Scientist: The surface this binder covers is a mostly helical face of a hemerythrin family protein, where an exposed isoleucine and leucine lie among many charged side chains, chiefly lysines. The binder is a 70-residue minibinder with three helices.

The target sequence is: MTLMSFGKEQKIGIKEIDDQHKAIVDSVNHLYEIKDHEKKEILDSFNVLLSQLKNHFISEEIFMKEHKVLQFISHKLEHDRALSKYSDYYRKFKINKTPFDADILVSLKNWMENHLIKKDFQLQSYMTKN

The starting binder is: SPEAEEAIALGWYYSPEQMKAYRLIYGIFLELDKEFGDSEEVDEEFDAMLDELDKLNEEQVKKLIEKLEQ

A model of the two together, with the target as the first chain:
Amino acid sequence: MTLMSFGKEQKIGIKEIDDQHKAIVDSVNHLYEIKDHEKKEILDSFNVLLSQLKNHFISEEIFMKEHKVLQFISHKLEHDRALSKYSDYYRKFKINKTPFDADILVSLKNWMENHLIKKDFQLQSYMTKN
Amino acid sequence: SPEAEEAIALGWYYSPEQMKAYRLIYGIFLELDKEFGDSEEVDEEFDAMLDELDKLNEEQVKKLIEKLEQ
Repeated sequence: MTLMSFGKEQKIGIKEIDDQHKAIVDSVNHLYEIKDHEKKEILDSFNVLLSQLKNHFISEEIFMKEHKVLQFISHKLEHDRALSKYSDYYRKFKINKTPFDADILVSLKNWMENHLIKKDFQLQSYMTKN
Repeated sequence: SPEAEEAIALGWYYSPEQMKAYRLIYGIFLELDKEFGDSEEVDEEFDAMLDELDKLNEEQVKKLIEKLEQ
């Protein structure tokens, strides 16, 4: 039923970032539920998801810059590549170059889970008391 | 913006050569994404290449740039 889980094990301990991650998980699960609905509904929901991803990555990048997180460029390039890939998929779907294939959501899920483990949990060690 | 974030990072953590190397690797993998689409292998290779670049010294970065520009 639900494609993605979000619980205690997925939280990195930065509230704004965790809340944004939860909202993205909810949007991915919603898109998976409506995968056979009308094209307009899928497009509108996918567009919301891309906006959420972009804003989430911006929030992480601001955090990384402010705390001088090591390997900032590598982390940012993973964000930029992901946005480019999924935005390009959205564009092709919008202009009828490809039908909607829910496997793109599985791809995003796998990418997000791996990115969380490899990159985002490192951010926890940079937290301040503030 | 990505340009603003890159300029700040360049002035703080990264040399012009390092930024060039990152840009070249990014460009190569965007082309691989176009050619292969959604590929776990390409994802893994991108992660590995960035991890390697993160460890290189100035001379190694220059040698990598020469290889990438061939």

What kind of evidence do we have?

Colleague: The structures are computed, and so is every effect on binding, with nothing tested by experiment. Each mutant is made from the best binder so far, the working design, and compared with it.

Scientist: Binder D33, in helix 2, forms a salt bridge with target R81. Does D33→W represent an improvement in binding?

Colleague: No, a large predicted regression. The tryptophan rests against R81, binder D38 switches its salt bridge from target K85 to R81, and binder Y26 loses its packing with target D80 and R81. Trading a charge for a bulky ring seems to unsettle the neighbors too.

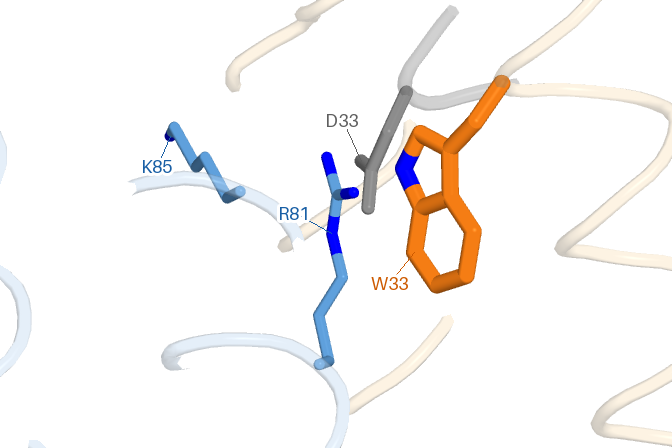
Binder D33→W, with the old side chain in gray, the new one in orange, and target R81 and K85 in blue. Dashes in these pictures mark polar contacts in a single prediction; a bond that most other predictions lack is treated as absent in the text.

Scientist: Binder L50, in helix 3, lies against target S74 and L77. After L50→Q, does the binder attach better?

Colleague: No, it is predicted to attach far less well, and no reliable bound arrangement emerges. A polar amide is probably a poor partner for the target's exposed leucine.

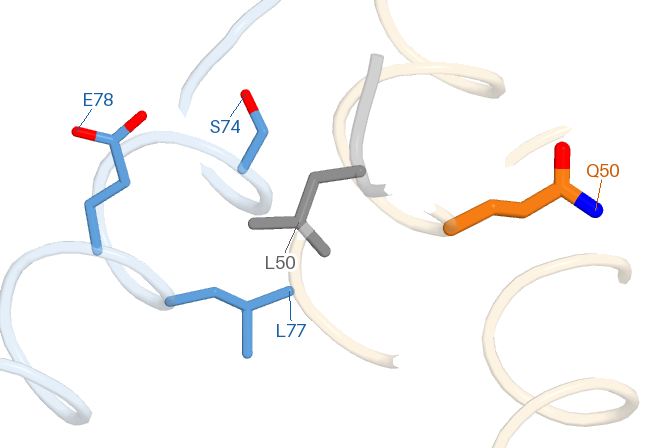
Binder L50→Q beside target S74, L77 and E78.

Scientist: Binder E5, in helix 1, has no lasting contact with the target. How does E5→S look for binding?

Colleague: Unremarkable, with predicted binding about unchanged. Serine finds no steady partner either, which may explain the indifference. The working design keeps E5.

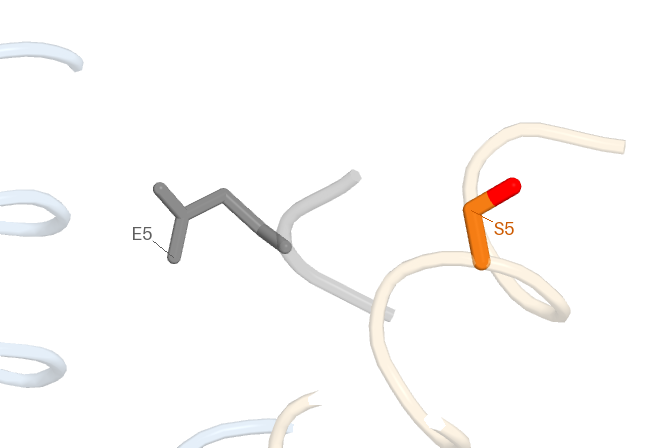
Binder E5→S, with the old binder laid onto the new pose and no target residue near enough to draw.

Scientist: Binder D43, in helix 3, makes salt bridges to target R81 and K85. Is D43→E an improvement?

Colleague: No, a severe regression in modeled binding, with the binder's placement uncertain. Glutamate keeps the charge but adds a methylene, so I infer that this site is particular about where the carboxylate sits.

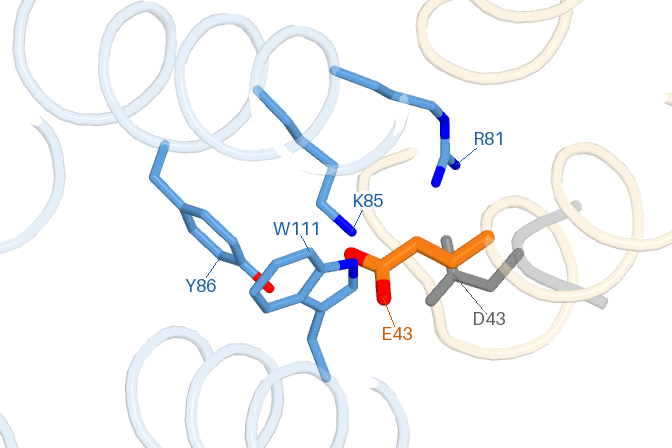
Binder D43→E laid onto the earlier pose, near target R81, K85, Y86 and W111.

Scientist: Binder F29, in helix 2, only grazes target R81. Does the binder hold on better after F29→Q?

Colleague: No, it is expected to hold far less well, and it has no dependable pose. That faint contact doesn't explain the loss. The ring may support the binder's own fold.

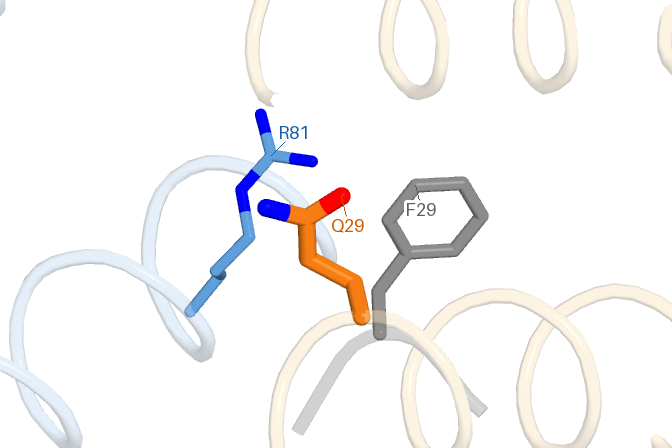
Binder F29→Q beside target R81.

Scientist: Back to binder D43 and its bridges to target R81 and K85. How does D43→S look?

Colleague: Poor; predicted binding deteriorates sharply, leaving no clear docking arrangement. Serine is small and polar but cannot form a salt bridge. Taken with the glutamate mutant, this suggests that both charge and length matter.

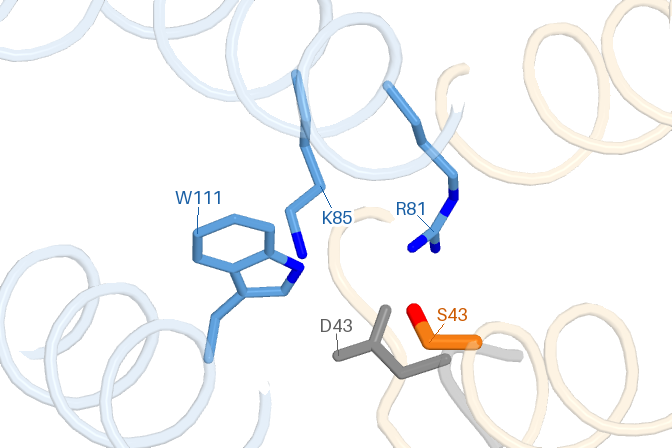
Binder D43→S laid onto the earlier pose, near target R81, K85 and W111.

Scientist: Binder I8, in helix 1, has no steady target contact, while Y22, in helix 2, covers target I73 and L77. Does I8→F with Y22→E improve binding?

Colleague: No, the prediction is a large regression, without a trustworthy pose. A carboxylate facing two hydrophobic side chains is a plausible cause, but the effects of the two replacements can't be separated.

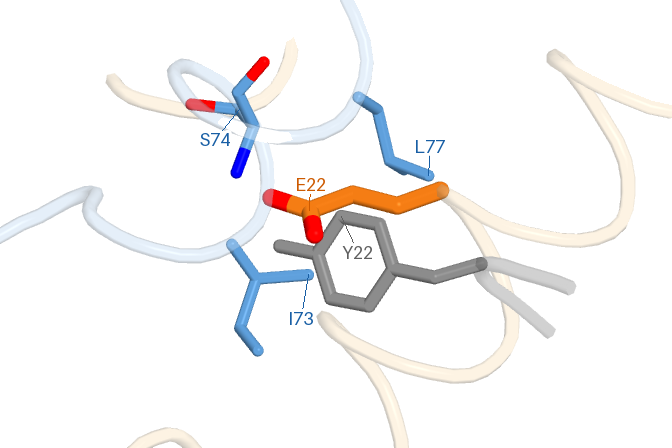
Binder Y22→E beside target I73, S74 and L77.

Scientist: Binder Y14, in a loop, hydrogen-bonds to the backbone of target F72 and I73 and leans on I73. Does the binder attach better after Y14→M?

Colleague: No, much less well, by prediction. Methionine still touches I73, but the hydrogen bonds disappear and the binder shifts. Binder M19 loses target I73, and binder D47 loses its hydrogen bond to target N114. The tyrosine probably fixes the binder's position in a way that greasy contact alone cannot.

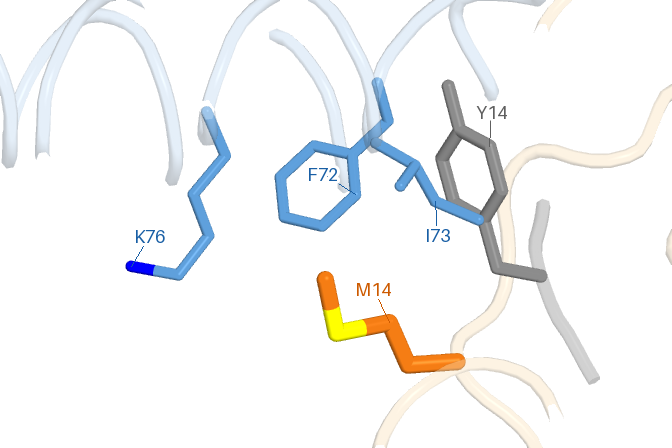
Binder Y14→M near target F72, I73 and K76, with the old binder laid onto the new pose.

Scientist: Binder D33 pairs with target R81, and binder L50 meets target S74 and L77. How do D33→Y and L50→E look together?

Colleague: Poor; computed binding deteriorates greatly. The binder adopts a different pose, in which neither new residue keeps contact with the target. Either could be responsible, since a ring at 33 and a polar group at 50 have each fared badly alone.

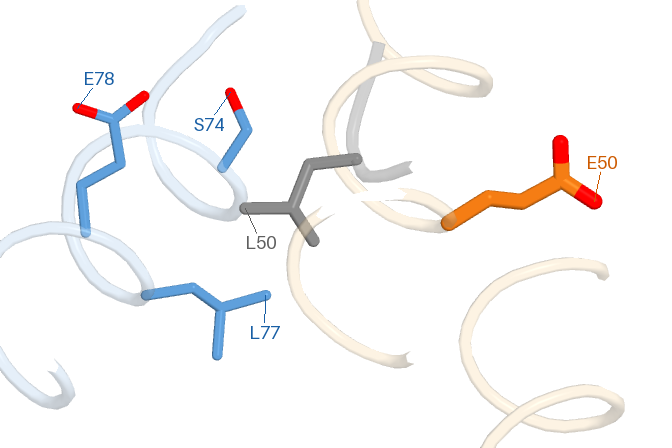
Binder L50→E beside target S74, L77 and E78.

Scientist: Take binder E5 again, with no regular partner on the target. Is E5→Y an improvement?

Colleague: No; predicted binding is neither better nor worse. Even this large ring makes no lasting contact, so the position seems peripheral in this pose. E5 stays.

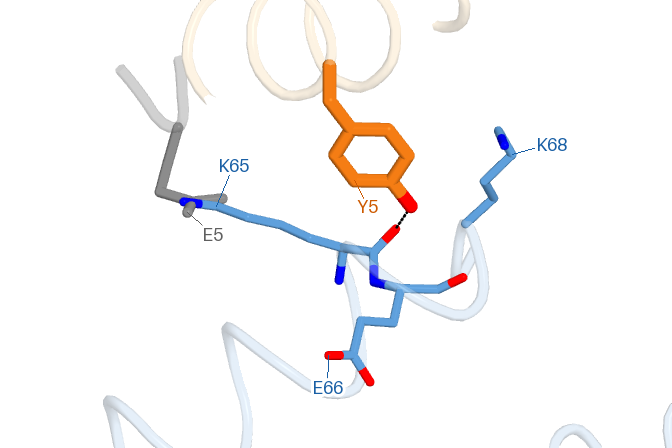
Binder E5→Y near target K65, E66 and K68, with the old binder laid onto the new pose.

Scientist: Now E5→T at that same position comes with Y22→Q, replacing the binder's ring over target I73 and L77. Does this mutant attach better?

Colleague: No, it is modeled as attaching far less well and can't be placed with confidence. Since position 5 tolerates serine and tyrosine, suspicion falls on the loss of Y22's hydrophobic cover, though that replacement isn't tested alone.

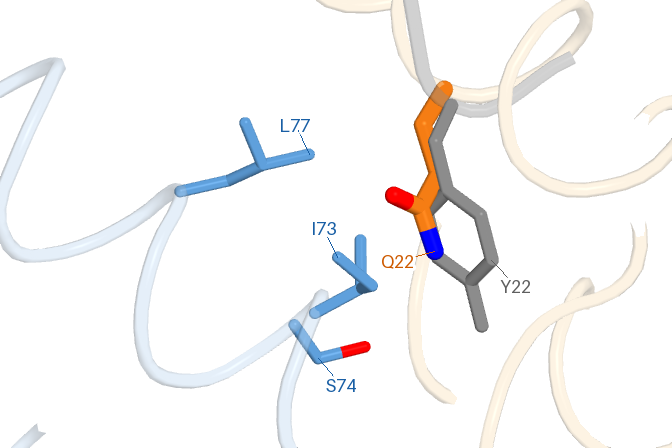
Binder Y22→Q laid onto the earlier pose, near target I73, S74 and L77.

Scientist: Binder W12, in helix 1, rests against target K68. How does W12→Q look?

Colleague: Poor; expected binding falls steeply, and the bound geometry is unresolved. Lysine has a long hydrocarbon stem beneath its charge, which probably suits a nonpolar neighbor better than an amide.

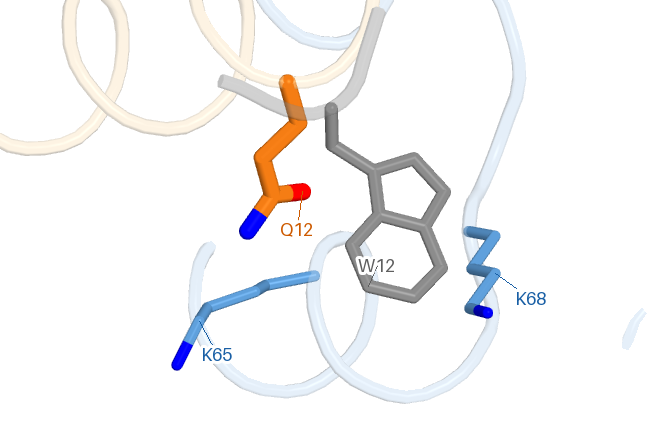
Binder W12→Q laid onto the earlier pose, near target K65 and K68.

Scientist: Binder D38, in a loop, bridges to target K85 and hydrogen-bonds to S107. Binder F46, in helix 3, lies across target L77, E78 and R81. Does D38→N with F46→I represent an improvement?

Colleague: No, a major predicted regression, with no convincing pose. Asparagine removes a charge, and isoleucine lacks the broad face of phenylalanine. Either loss could contribute.

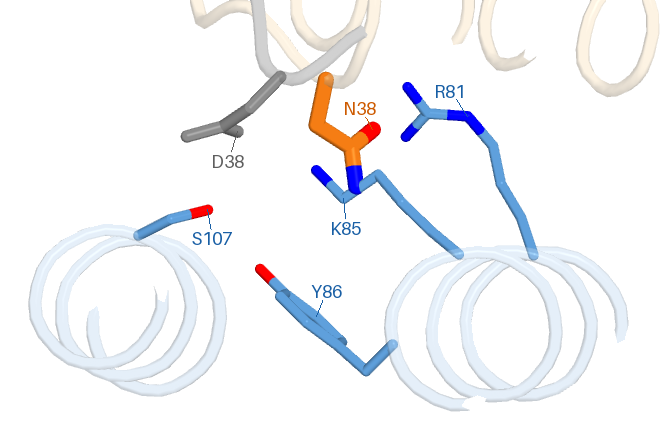
Binder D38→N laid onto the earlier pose, near target R81, K85, Y86 and S107.

Scientist: Binder W12 touches target K68. Binder D47, in helix 3, hydrogen-bonds to target N114 and bridges to K118, close to the like charge of target E78. After W12→L and D47→E, does the binder attach better?

Colleague: Yes, it is predicted to attach better, and both replacements enter the working design. L12 still meets K68, and E47 has the same partners as the aspartate, including the unfavorable E78. Leucine plausibly preserves the nonpolar contact that glutamine could not, but the contacts don't explain the gain, and neither replacement can claim it alone.

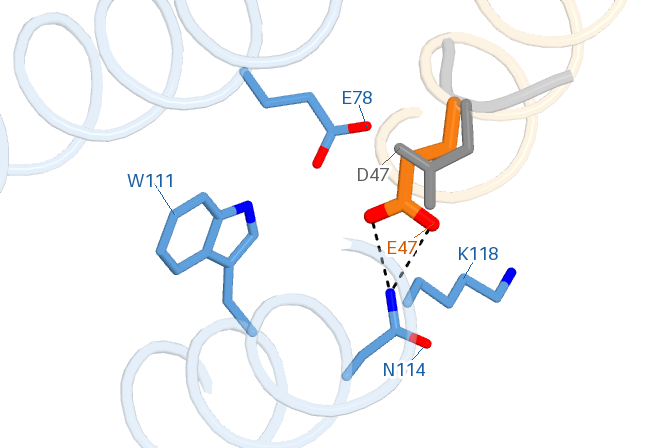
Binder D47→E beside target E78, W111, N114 and K118.

Scientist: In this new working design, Y26 of helix 2 lies against target L77, D80 and R81. How does Y26→E look?

Colleague: Poor; modeled binding deteriorates, so Y26 stays. Glutamate still reaches L77 but brings its negative charge close to D80. Elsewhere, binder L10 gains contact with target F72, binder Y22 with target S74, and binder D54 bridges to target K119, while binder L12 loses target K68. Repulsion and lost packing apparently outweigh those additions.

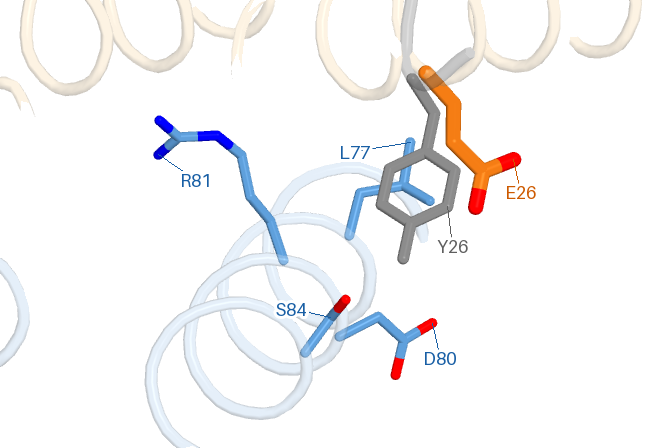
Binder Y26→E beside target L77, D80, R81 and S84.

Scientist: Binder D38 now touches target I104 as well as K85 and S107, and binder F46 still spans target L77, E78 and R81. Is D38→N with F46→E an improvement?

Colleague: No, a large computed regression, and the pose is in doubt. An acid at 46 would remove cover from L77 and could repel E78. Still, both F46 mutants also carry D38→N, so the cause isn't isolated.

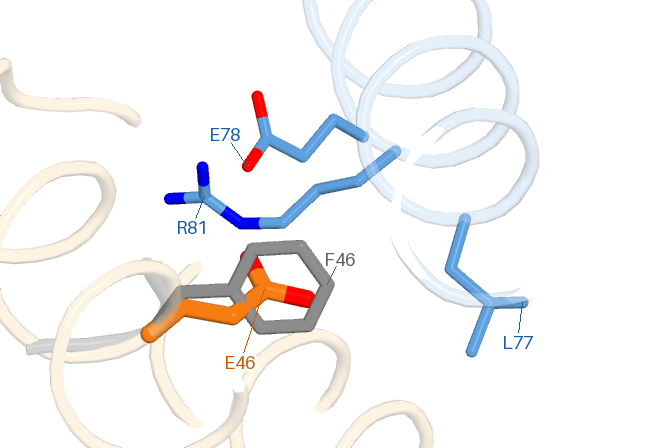
Binder F46→E laid onto the earlier pose, near target L77, E78 and R81.

Scientist: Suppose binder D38 changes alone, beside target K85, I104 and S107. Does the binder attach better after D38→F?

Colleague: No, about as before in the prediction, so D38 stays. The ring nestles against target K85, Y86, Y89, I104 and S107, and binder D33 gains contact with K85. Broader packing seems to offset the lost salt bridge and hydrogen bond. A charge at 38 thus looks dispensable, which points tentatively to F46 in those double mutants.

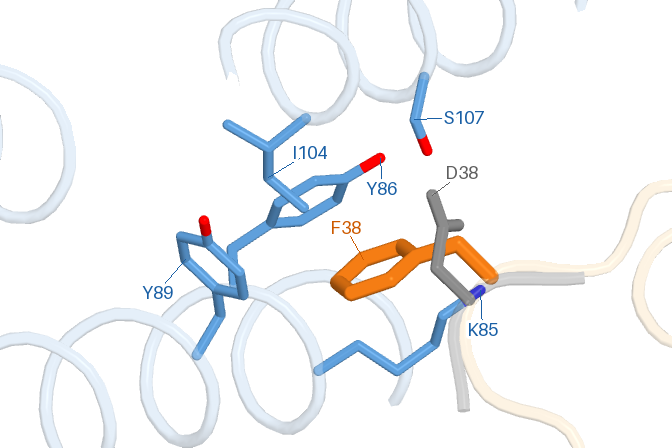
Binder D38→F beside target K85, Y86, Y89, I104 and S107.

Scientist: Binder Y13, in the loop after helix 1, sits against target K68 and L70. How does Y13→G look?

Colleague: Promising: predicted binding improves, and G13 joins the working design. Glycine itself has no steady target contact, but helix 1 gains some: binder E5 forms a salt bridge with target K76, binder I8 meets target K65, and binder A9 meets target I73. Removing the ring, or freeing the backbone, may let that helix settle against the target.

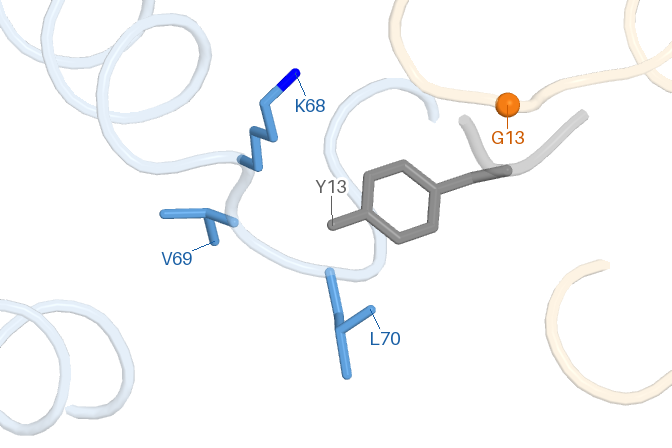
Binder Y13→G beside target K68, V69 and L70.

Scientist: Binder Y22 covers target I73 and L77, while binder D54, in helix 3, touches target Q71 and hydrogen-bonds to S74. Does Y22→R with D54→P improve binding?

Colleague: No, a large regression is predicted, with no credible placement. Arginine puts a charge over the hydrophobic patch, while proline removes a hydrogen-bonding side chain and may distort the helix. Either might be enough.

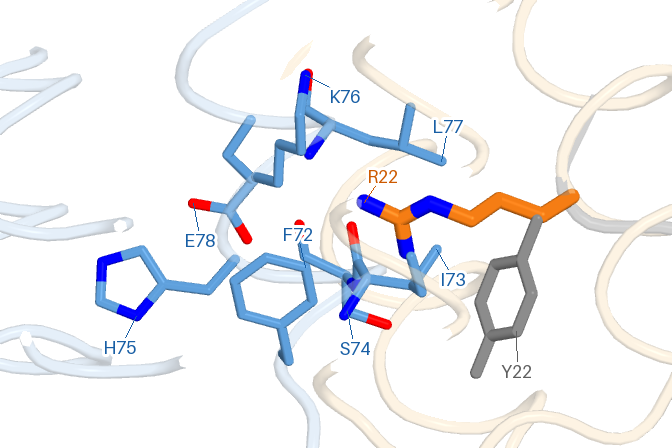
Binder Y22→R laid onto the earlier pose, near target residues F72 through E78.

Scientist: Which design comes out best overall?

Colleague: The one carrying W12→L, Y13→G and D47→E. Its predicted binding is far better than that of the starting binder, and its interface is modeled with confidence.

Its sequence is: SPEAEEAIALGLGYSPEQMKAYRLIYGIFLELDKEFGDSEEVDEEFEAMLDELDKLNEEQVKKLIEKLEQ

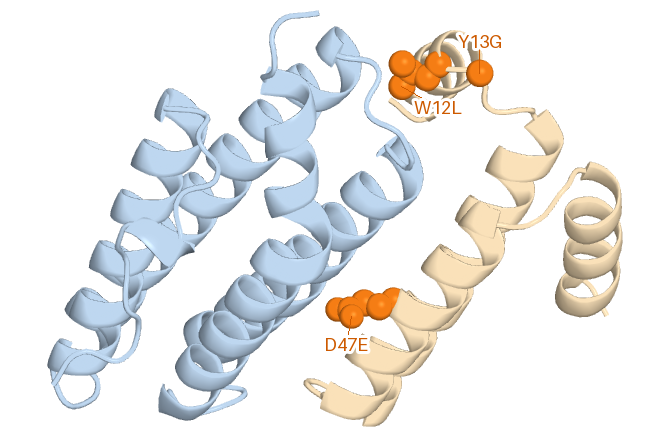
The whole final complex, with the target in pale blue, the binder in pale orange, and the side chains that differ from the start as orange spheres.

Scientist: So what does this target want from a binder?

Colleague: The predictions favor hydrophobic cover for target I73 and L77, supplied mainly by binder M19, Y22, Y26, F46 and L50. They also favor tyrosine at binder position 14, where it both packs and hydrogen-bonds to the target backbone.

Around that patch, they favor acids facing the target's basic and polar groups: binder D33 at target R81, the short aspartate at binder 43 by target R81 and K85, and an acid at binder 47 reaching target N114. Binder position 38 accepts either aspartate or phenylalanine. Near target K68, the preferred design has a nonpolar residue at 12 and glycine at 13, which appears to help helix 1 engage.

The predictions argue against polar or charged replacements over the hydrophobic patch, especially acids near target E78 and D80, although the evidence at binder 22 and 46 comes only from double mutants. They also discourage a bulky ring at binder 33, glutamine at 12 or 29, and lengthening or neutralizing the aspartate at 43.